# Mutations in a minibinder against inorganic pyrophosphatase

The target is inorganic pyrophosphatase.

Target sequence: MTADKVTTFDVLVEIPKGSRNKYEYDFKLKRMRYDRMIFSSMMYPADYGFIPETLALDGDPLDVLVLVTEPTFPGCVIEVKPIGVFHMADEKGPDEKVICVPVSDPSASKLTDLSDCNPHLIKEIEHFFQVYKDLEEKKVDVGGWGDVHEAKDIIQKCIERYEESDIPVEEVTIK

Starting binder sequence: DFEEFEAAVRDGDMTAARQYLLRLAQELRDIGDPGDPRAKALRKRVRRVLHRYRSKMEPSTYVEFMIILEAQ

Here is the predicted structure of the unmutated complex.
Amino acid sequence: MTADKVTTFDVLVEIPKGSRNKYEYDFKLKRMRYDRMIFSSMMYPADYGFIPETLALDGDPLDVLVLVTEPTFPGCVIEVKPIGVFHMADEKGPDEKVICVPVSDPSASKLTDLSDCNPHLIKEIEHFFQVYKDLEEKKVDVGGWGDVHEAKDIIQKCIERYEESDIPVEEVTIK
Amino acid sequence: DFEEFEAAVRDGDMTAARQYLLRLAQELRDIGDPGDPRAKALRKRVRRVLHRYRSKMEPSTYVEFMIILEAQ
């Protein structure tokens, strides 16, 4: 067990809360790239982005949902802390989304665990990811929720994986 | 075994690639210590091959191979 504990870190927001548009950071262009609109009449339930300089098992940076009070914007960097993790699987295989809160928001920064969240919000996130690709004919399987300790372990592994990979930054995100 | 693994991945023969990866995984288990420089170097080389040819692999195959590698 390492002595290093993940406490706070930066997230680069790709898709702000409330957006129907999917944006993706293009590491070669160093710009946000428009991917597509969600095919259903749904909106992202939180700011969605990734932790820079991490590498998940699927070869992309580790995904994050930031529980913001007000939406930010594509390309915004927010300092956050983790409170849990959402497990799912899609056509590419297993996927994790770390749930975070902004450290600078006094009401949000009090949250330390998913049990501190409104249970309805937790259901909204789960529902969104379960159904948001239905009209794209892509199935998503929800795998449940992990606590803040599991979230921190996943983050640390993704940081270490990135550091050990020696992969050029422009090759980390491919789509 | 590493050279055969890389060639199989490059050529798209994922059945062969999986078998060679399992042999490399056994090599890592035989070393035992994940911090051993030999183990670190081998994992790094395998990750580089997987990432280099990721666009030619089914995503589920890429994740499967990464899981096999990380289990060591």
């Amino acid at each position: 067990m390492t002595a290093d504990k993940v406490t706070t870190f930066d997230v680069l927001v790709e898709i702000p809360k409330g957006s129907r548009n999917k944006y993706e950071y293009d590491f070669k262009l160093k710009r946000m790239r428009y991917d597509r609109m969600i095919f259903s009449s749904m909106m992202y339930p939180a700011d969605y982005g990734f932790i820079p300089e991490t590498l998940a098992l699927d070869g992309d940076p580790l995904d994050v949902l930031v529980l913001v009070t007000e939406p930010t914007f594509p390309g915004c960097v927010i300092e956050v802390k983790p409170i849990g993790v959402f497990h799912m699987a899609d056509e590419k295989g297993p996927d994790e989304k770390v749930i975070c809160v902004p450290v600078s928001d006094p009401s949000a920064s009090k949250l330390t665990d998913l049990s501190d969240c409104n249970p309805h919000l937790i259901k909204e996130i789960e529902h969104f990811f379960q159904v948001y690709k239905d009209l794209e004919e892509k199935k998503v399987d929800v795998g449940g929720w992990g606590d803040v300790h599991e979230a921190k372990d996943i983050i640390q592994k993704c940081i270490e994986r990135y550091e050990e990979s020696d992969i050029p930054v422009e090759e980390v995100t491919i789509k | 075994d590493f050279e055969e693994f890389e060639a199989a991945v490059r050529d798209g023969d994922m059945t062969a690639a999986r078998q060679y990866l399992l042999r490399l995984a056994q090599e890592l288990r035989d070393i035992g210590d994940p911090g051993d420089p030999r183990a670190k170097a081998l994992r790094k080389r395998v990750r580089r091959v997987l990432h280099r040819y990721r666009s030619k692999m089914e995503p589920s195959t890429y994740v499967e191979f990464m899981i096999i590698l990380e289990a060591q």

All structures and outcomes here are computed predictions, with no binding measurements behind them.

## Step 1: Lys44Tyr and Pro59Asn

The starting binder, the first template, receives Lys44Tyr in helix 3 and Pro59Asn in helix 4, and predicted affinity falls. In the template, Lys44 lies against the target's Asp166 and Pro59 against its Lys92. The mutant cannot be placed reliably on the target, so contacts cannot explain the loss. Neither mutation is kept.

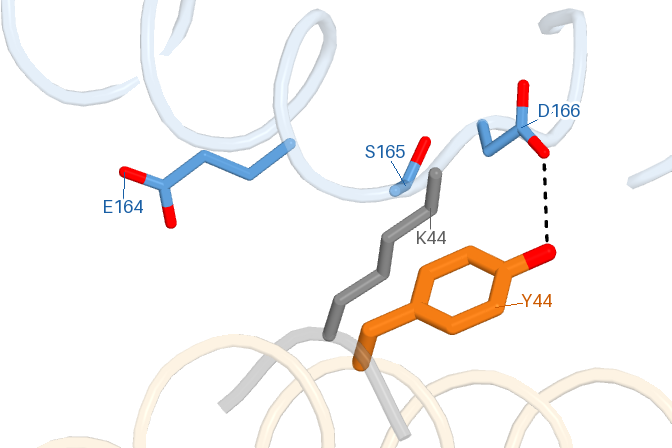
Lys44Tyr near target Glu164, Ser165 and Asp166, with the old side chain gray, the new one orange and target residues blue. The close-ups each come from a single predicted structure, whose polar contacts are dashed; a bond that most other predictions lack is treated as absent in the text.

## Step 2: Arg47Tyr

With Arg47Tyr in helix 3, the binder scores far above the template and replaces it. The arginine forms a salt bridge with target Glu164, whereas the tyrosine rests against Arg161, Glu164 and Ser165. The binder's Arg43 takes over the bridge, while its Glu70 loses contact with target Leu57. The ring probably helps by covering more surface while a neighbor keeps the charge paired.

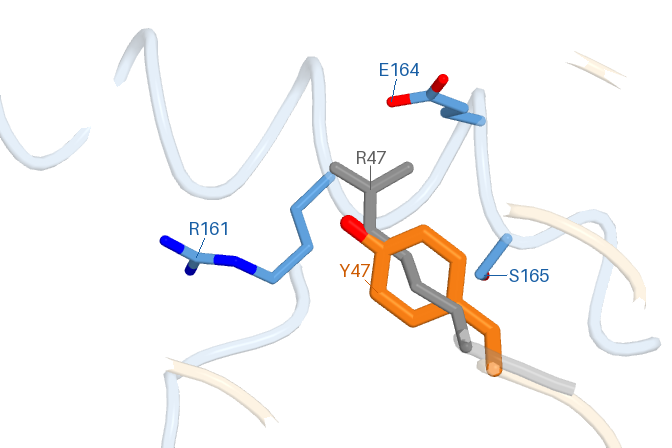
Arg47Tyr beside target Arg161, Glu164 and Ser165.

## Step 3: Tyr62Leu

Tyr62Leu, in helix 4, comes out far behind in the prediction and is dropped. Tyrosine lies on the target loop at Asp58 and Gly59, which leucine only grazes. Although binder Met66 gains contact with target Leu55, the binder's Arg54 loses its hydrogen bonds to the loop backbone and its packing against Gly59. The ring may therefore help hold Arg54 and the loop together.

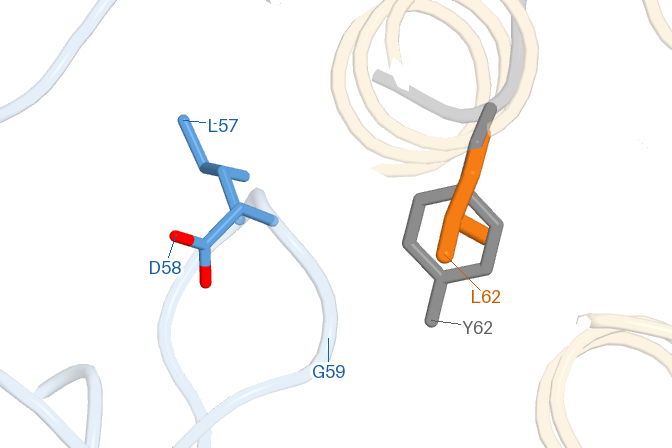
Tyr62Leu with target Leu57, Asp58 and Gly59.

## Step 4: Lys44Ser

Lys44Ser leaves predicted affinity about level, and the template stands. Lysine now both touches target Asp166 and pairs with its charge; serine instead hydrogen-bonds to the backbone of target Glu164. One polar contact may compensate for the other, or neither may contribute much.

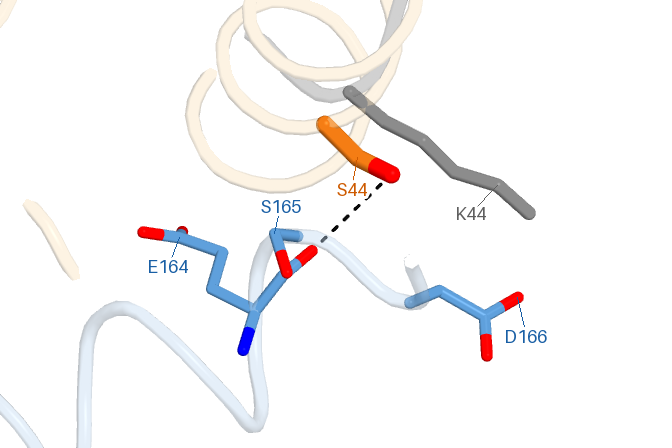
Lys44Ser near target Glu164, Ser165 and Asp166.

## Step 5: His51Arg and Arg54Lys

Together, His51Arg and Arg54Lys in helix 3 score below the template and are discarded. His51 touches target Ile167 and Glu171 and hydrogen-bonds to the Glu171 backbone. Arginine there keeps Ile167 but bonds to the Gly59 backbone instead.

At binder position 54, lysine still touches target Gly59 and bonds to the Asp58 backbone, but lacks arginine's Gly59 hydrogen bond and Asp60 salt bridge. A lone amine plausibly spans fewer partners than a broad guanidinium group, though either mutation could cause the decline.

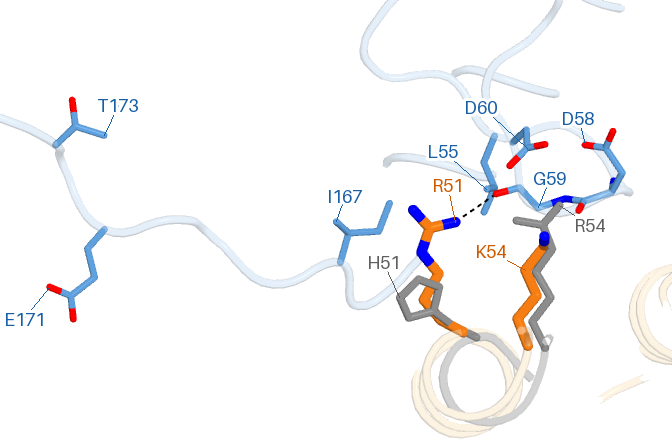
Arg54Lys and His51Arg among target residues including Asp58, Gly59, Asp60, Ile167 and Glu171.

## Step 6: His51Ile

When His51Ile is made alone, predicted affinity falls, so histidine stays. Isoleucine meets the target's hydrophobic Leu55 and Ile167 but gives up the packing and hydrogen bond at Glu171. Binder Met66 also shifts from target Leu57 to Arg161. The added nonpolar contact apparently does not repay these losses.

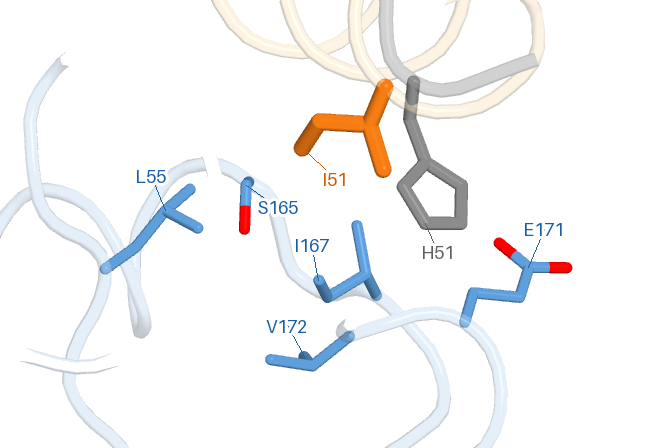
His51Ile with target Leu55, Ile167 and Glu171.

## Step 7: His51Ile and Glu70Tyr

Combining His51Ile with Glu70Tyr in helix 4 puts the design far behind in the prediction, and the template is unchanged. Glu70 lies against target Arg161 and forms a salt bridge that a neutral tyrosine cannot make. No dependable model of the mutant complex emerges. Since His51Ile alone costs less, Glu70Tyr probably adds to the damage, through lost charge or added bulk.

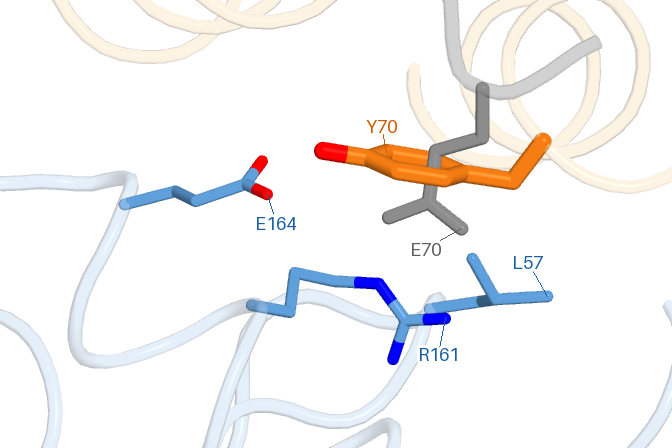
Glu70Tyr near target Leu57, Arg161 and Glu164.

## Step 8: Tyr62Arg

The Tyr62Arg mutant scores far below the template and is set aside. Like leucine, arginine only brushes target Leu57, Asp58 and Gly59, and binder Arg54 again loses its hold on the loop backbone. The same pattern with a nonpolar and a charged replacement suggests that this site depends on the shape of the tyrosine ring.

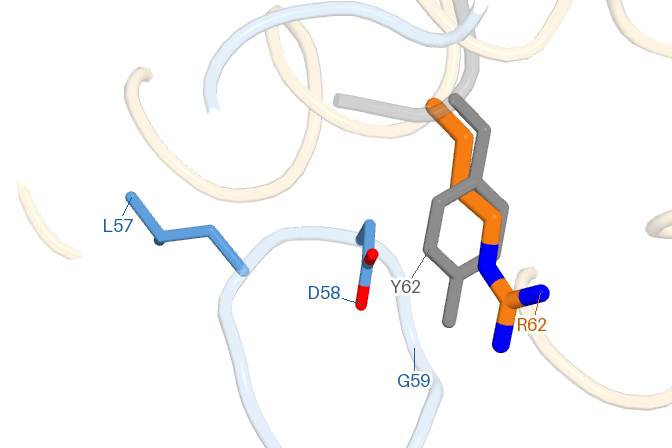
Tyr62Arg beside target Leu57, Asp58 and Gly59.

## Step 9: Lys44Arg and His51Ile

With Lys44Arg and His51Ile, predicted affinity falls, and neither is carried forward. Arginine preserves the packing and salt bridge at target Asp166, while isoleucine again trades Glu171 for Leu55. On the binder's helix 4, Val63, Met66 and Glu70 lose their packing against target Asp58, Leu57 and Arg161, respectively. The outcome resembles that of His51Ile alone, making it the likelier cause.

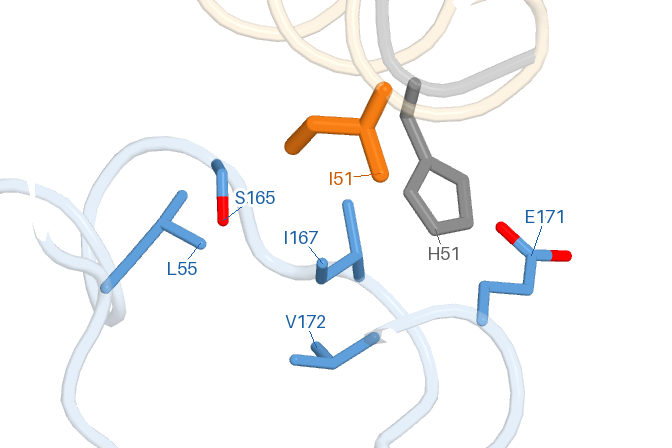
His51Ile among target Leu55, Ser165, Ile167 and Glu171.

## Step 10: Lys44Leu and Pro59Arg

A binder carrying Lys44Leu and Pro59Arg is far inferior by the score and is not kept. Its position on the target is uncertain, so any explanation is tentative. Leucine cannot pair with target Asp166, and arginine would bring positive charge near target Lys92. As in step 1, Pro59 is replaced, hinting that its compact, rigid ring matters, but neither step isolates it.

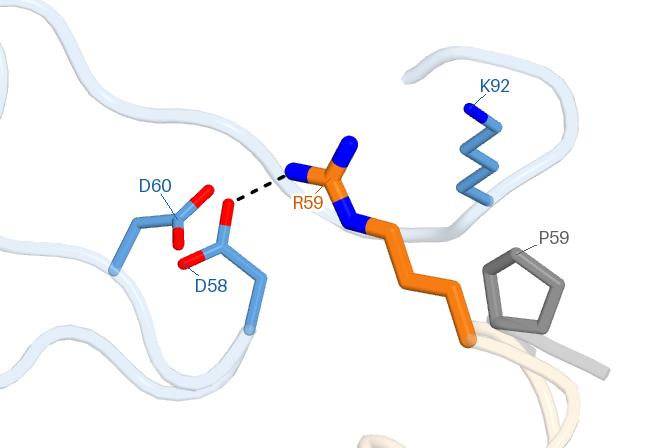
Pro59Arg near target Asp58, Asp60 and Lys92.

## Step 11: Lys44Arg

Lys44Arg alone scores about even with the template, which keeps its lysine. Arginine still lies against target Asp166, this time without the salt bridge. Together with the serine result, this suggests that the bridge is dispensable, as solvent-exposed ion pairs often are.

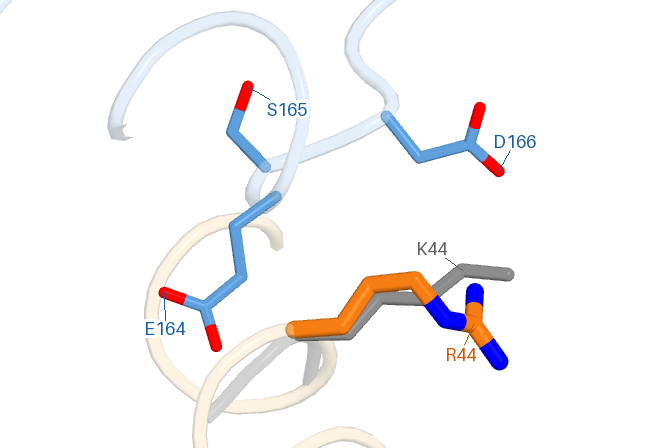
Lys44Arg with target Glu164, Ser165 and Asp166.

## Step 12: Val63Tyr and Ile67Leu

Val63Tyr and Ile67Leu, a turn apart on helix 4, come out ahead in the prediction, and both enter the template. Valine reaches only target Asp58, whereas tyrosine also covers Leu57 and Pro94. Leucine settles against target Leu57, which isoleucine hardly reaches. Binder Met66 gains target Leu55, while Glu70 loses packing against Arg161 but keeps the salt bridge. Wider hydrophobic coverage is the likely benefit, though each mutation's share is unknown.

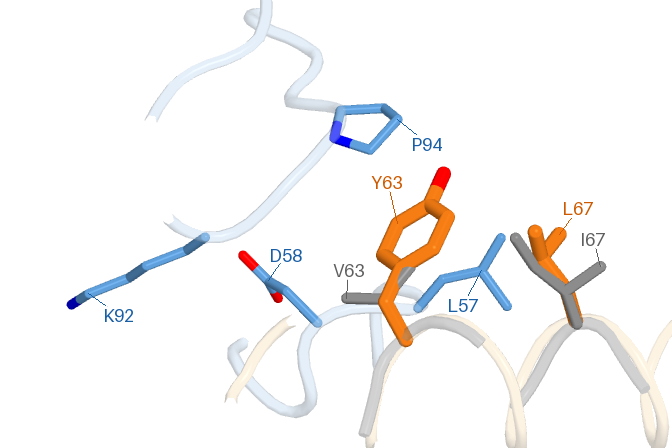
Val63Tyr and Ile67Leu with target Leu57, Asp58, Lys92 and Pro94.

## Step 13: Arg48Glu and Arg54Tyr

After Arg48Glu and Arg54Tyr in helix 3, predicted affinity falls sharply, and both arginines stay. Arg48 makes a salt bridge and a backbone hydrogen bond with target Asp166; glutamate finds no lasting partner and may be repelled by this acidic stretch. Tyrosine at 54 touches target Ile174 but abandons the network with Asp58, Gly59 and Asp60. Either loss could account for the result.

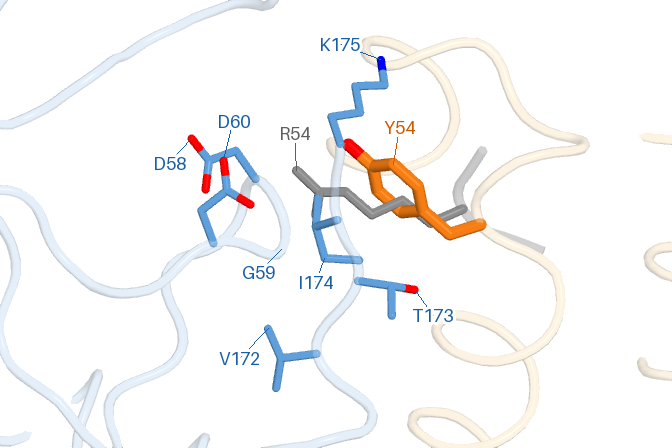
Arg54Tyr near target Asp58, Gly59, Asp60 and Ile174.

## Step 14: Lys40Arg and Glu70Asp

With Lys40Arg in helix 3 and Glu70Asp in helix 4, predicted affinity rises sharply, and this design becomes the template. Binder residue 40 only skims target Glu164 in either form. The shorter Asp70 retains the salt bridge to target Arg161 and also lies against Leu57, while binder Arg54 gains contact with target Lys175. A closer fit at position 70 is plausible, but the mutations are not separated, and these modest contact changes do not fully explain so large a gain.

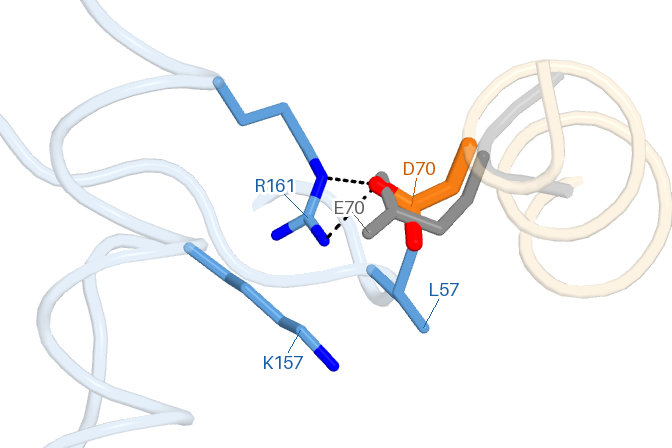
Glu70Asp beside target Leu57, Lys157 and Arg161.

## Step 15: Tyr47Phe and Tyr63Val

Tyr47Phe, paired with the reversion Tyr63Val, scores far below the template, so both tyrosines remain. Phenylalanine keeps target Ser165 but exchanges Arg161 and Glu164 for Leu55, and valine retains only Asp58. Binder Leu67 regains target Leu57, but His51 loses target Glu171 and Arg54 loses a hydrogen bond to Thr173. Without its hydroxyl, the ring at 47 may drift toward nonpolar surface and disturb its neighbors, although the smaller residue at 63 may matter as much.

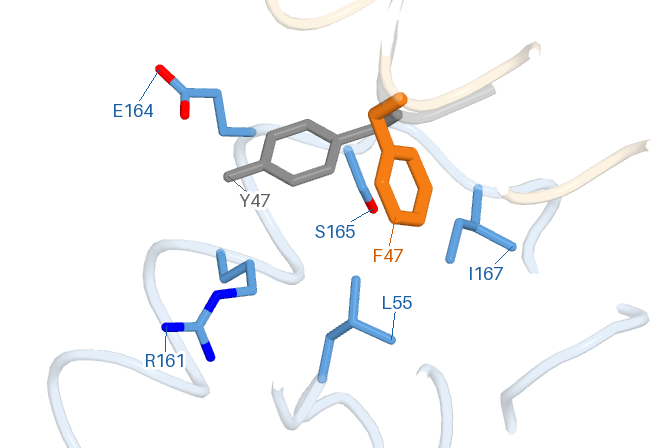
Tyr47Phe with target Leu55, Arg161, Glu164 and Ser165.

## The final design

The best design is that of step 14, which carries Lys40Arg, Arg47Tyr, Val63Tyr, Ile67Leu and Glu70Asp. It scores far above the starting binder, and its interface is predicted with confidence.

Final binder sequence: DFEEFEAAVRDGDMTAARQYLLRLAQELRDIGDPGDPRARALRKRVYRVLHRYRSKMEPSTYYEFMLILDAQ

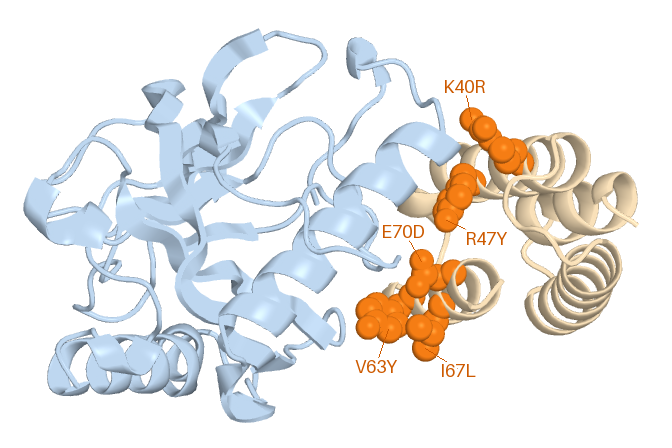
The whole final complex, with the target pale blue, the binder pale orange and side chains that differ from the start as orange spheres.

## What the target wants from a binder

The predictions favor a helix 3 that offers positive charge to the target's acidic surface, along with rings that lie against it. Tyr47 covers target Arg161, Glu164 and Ser165, with binder Arg43 supplying the salt bridge. Histidine at 51 combines packing on target Ile167 with a hydrogen bond to Glu171, and arginine at 54 ties together the loop from Asp58 to Asp60. Position 44 is more permissive, accepting serine or arginine.

On helix 4, they favor Tyr62 against target Asp58 and Gly59, and Tyr63 and Met66 over the hydrophobic patch of Leu55, Leu57 and Pro94. An acid at 70, aspartate in the best design, complements target Arg161.

The changes most clearly disfavored are leucine or arginine at 62 and isoleucine at 51. Paired mutations also caution, less conclusively, against replacing Pro59, Arg48 or Arg54, removing the charge at 70, deleting the hydroxyl at 47 or shrinking Tyr63.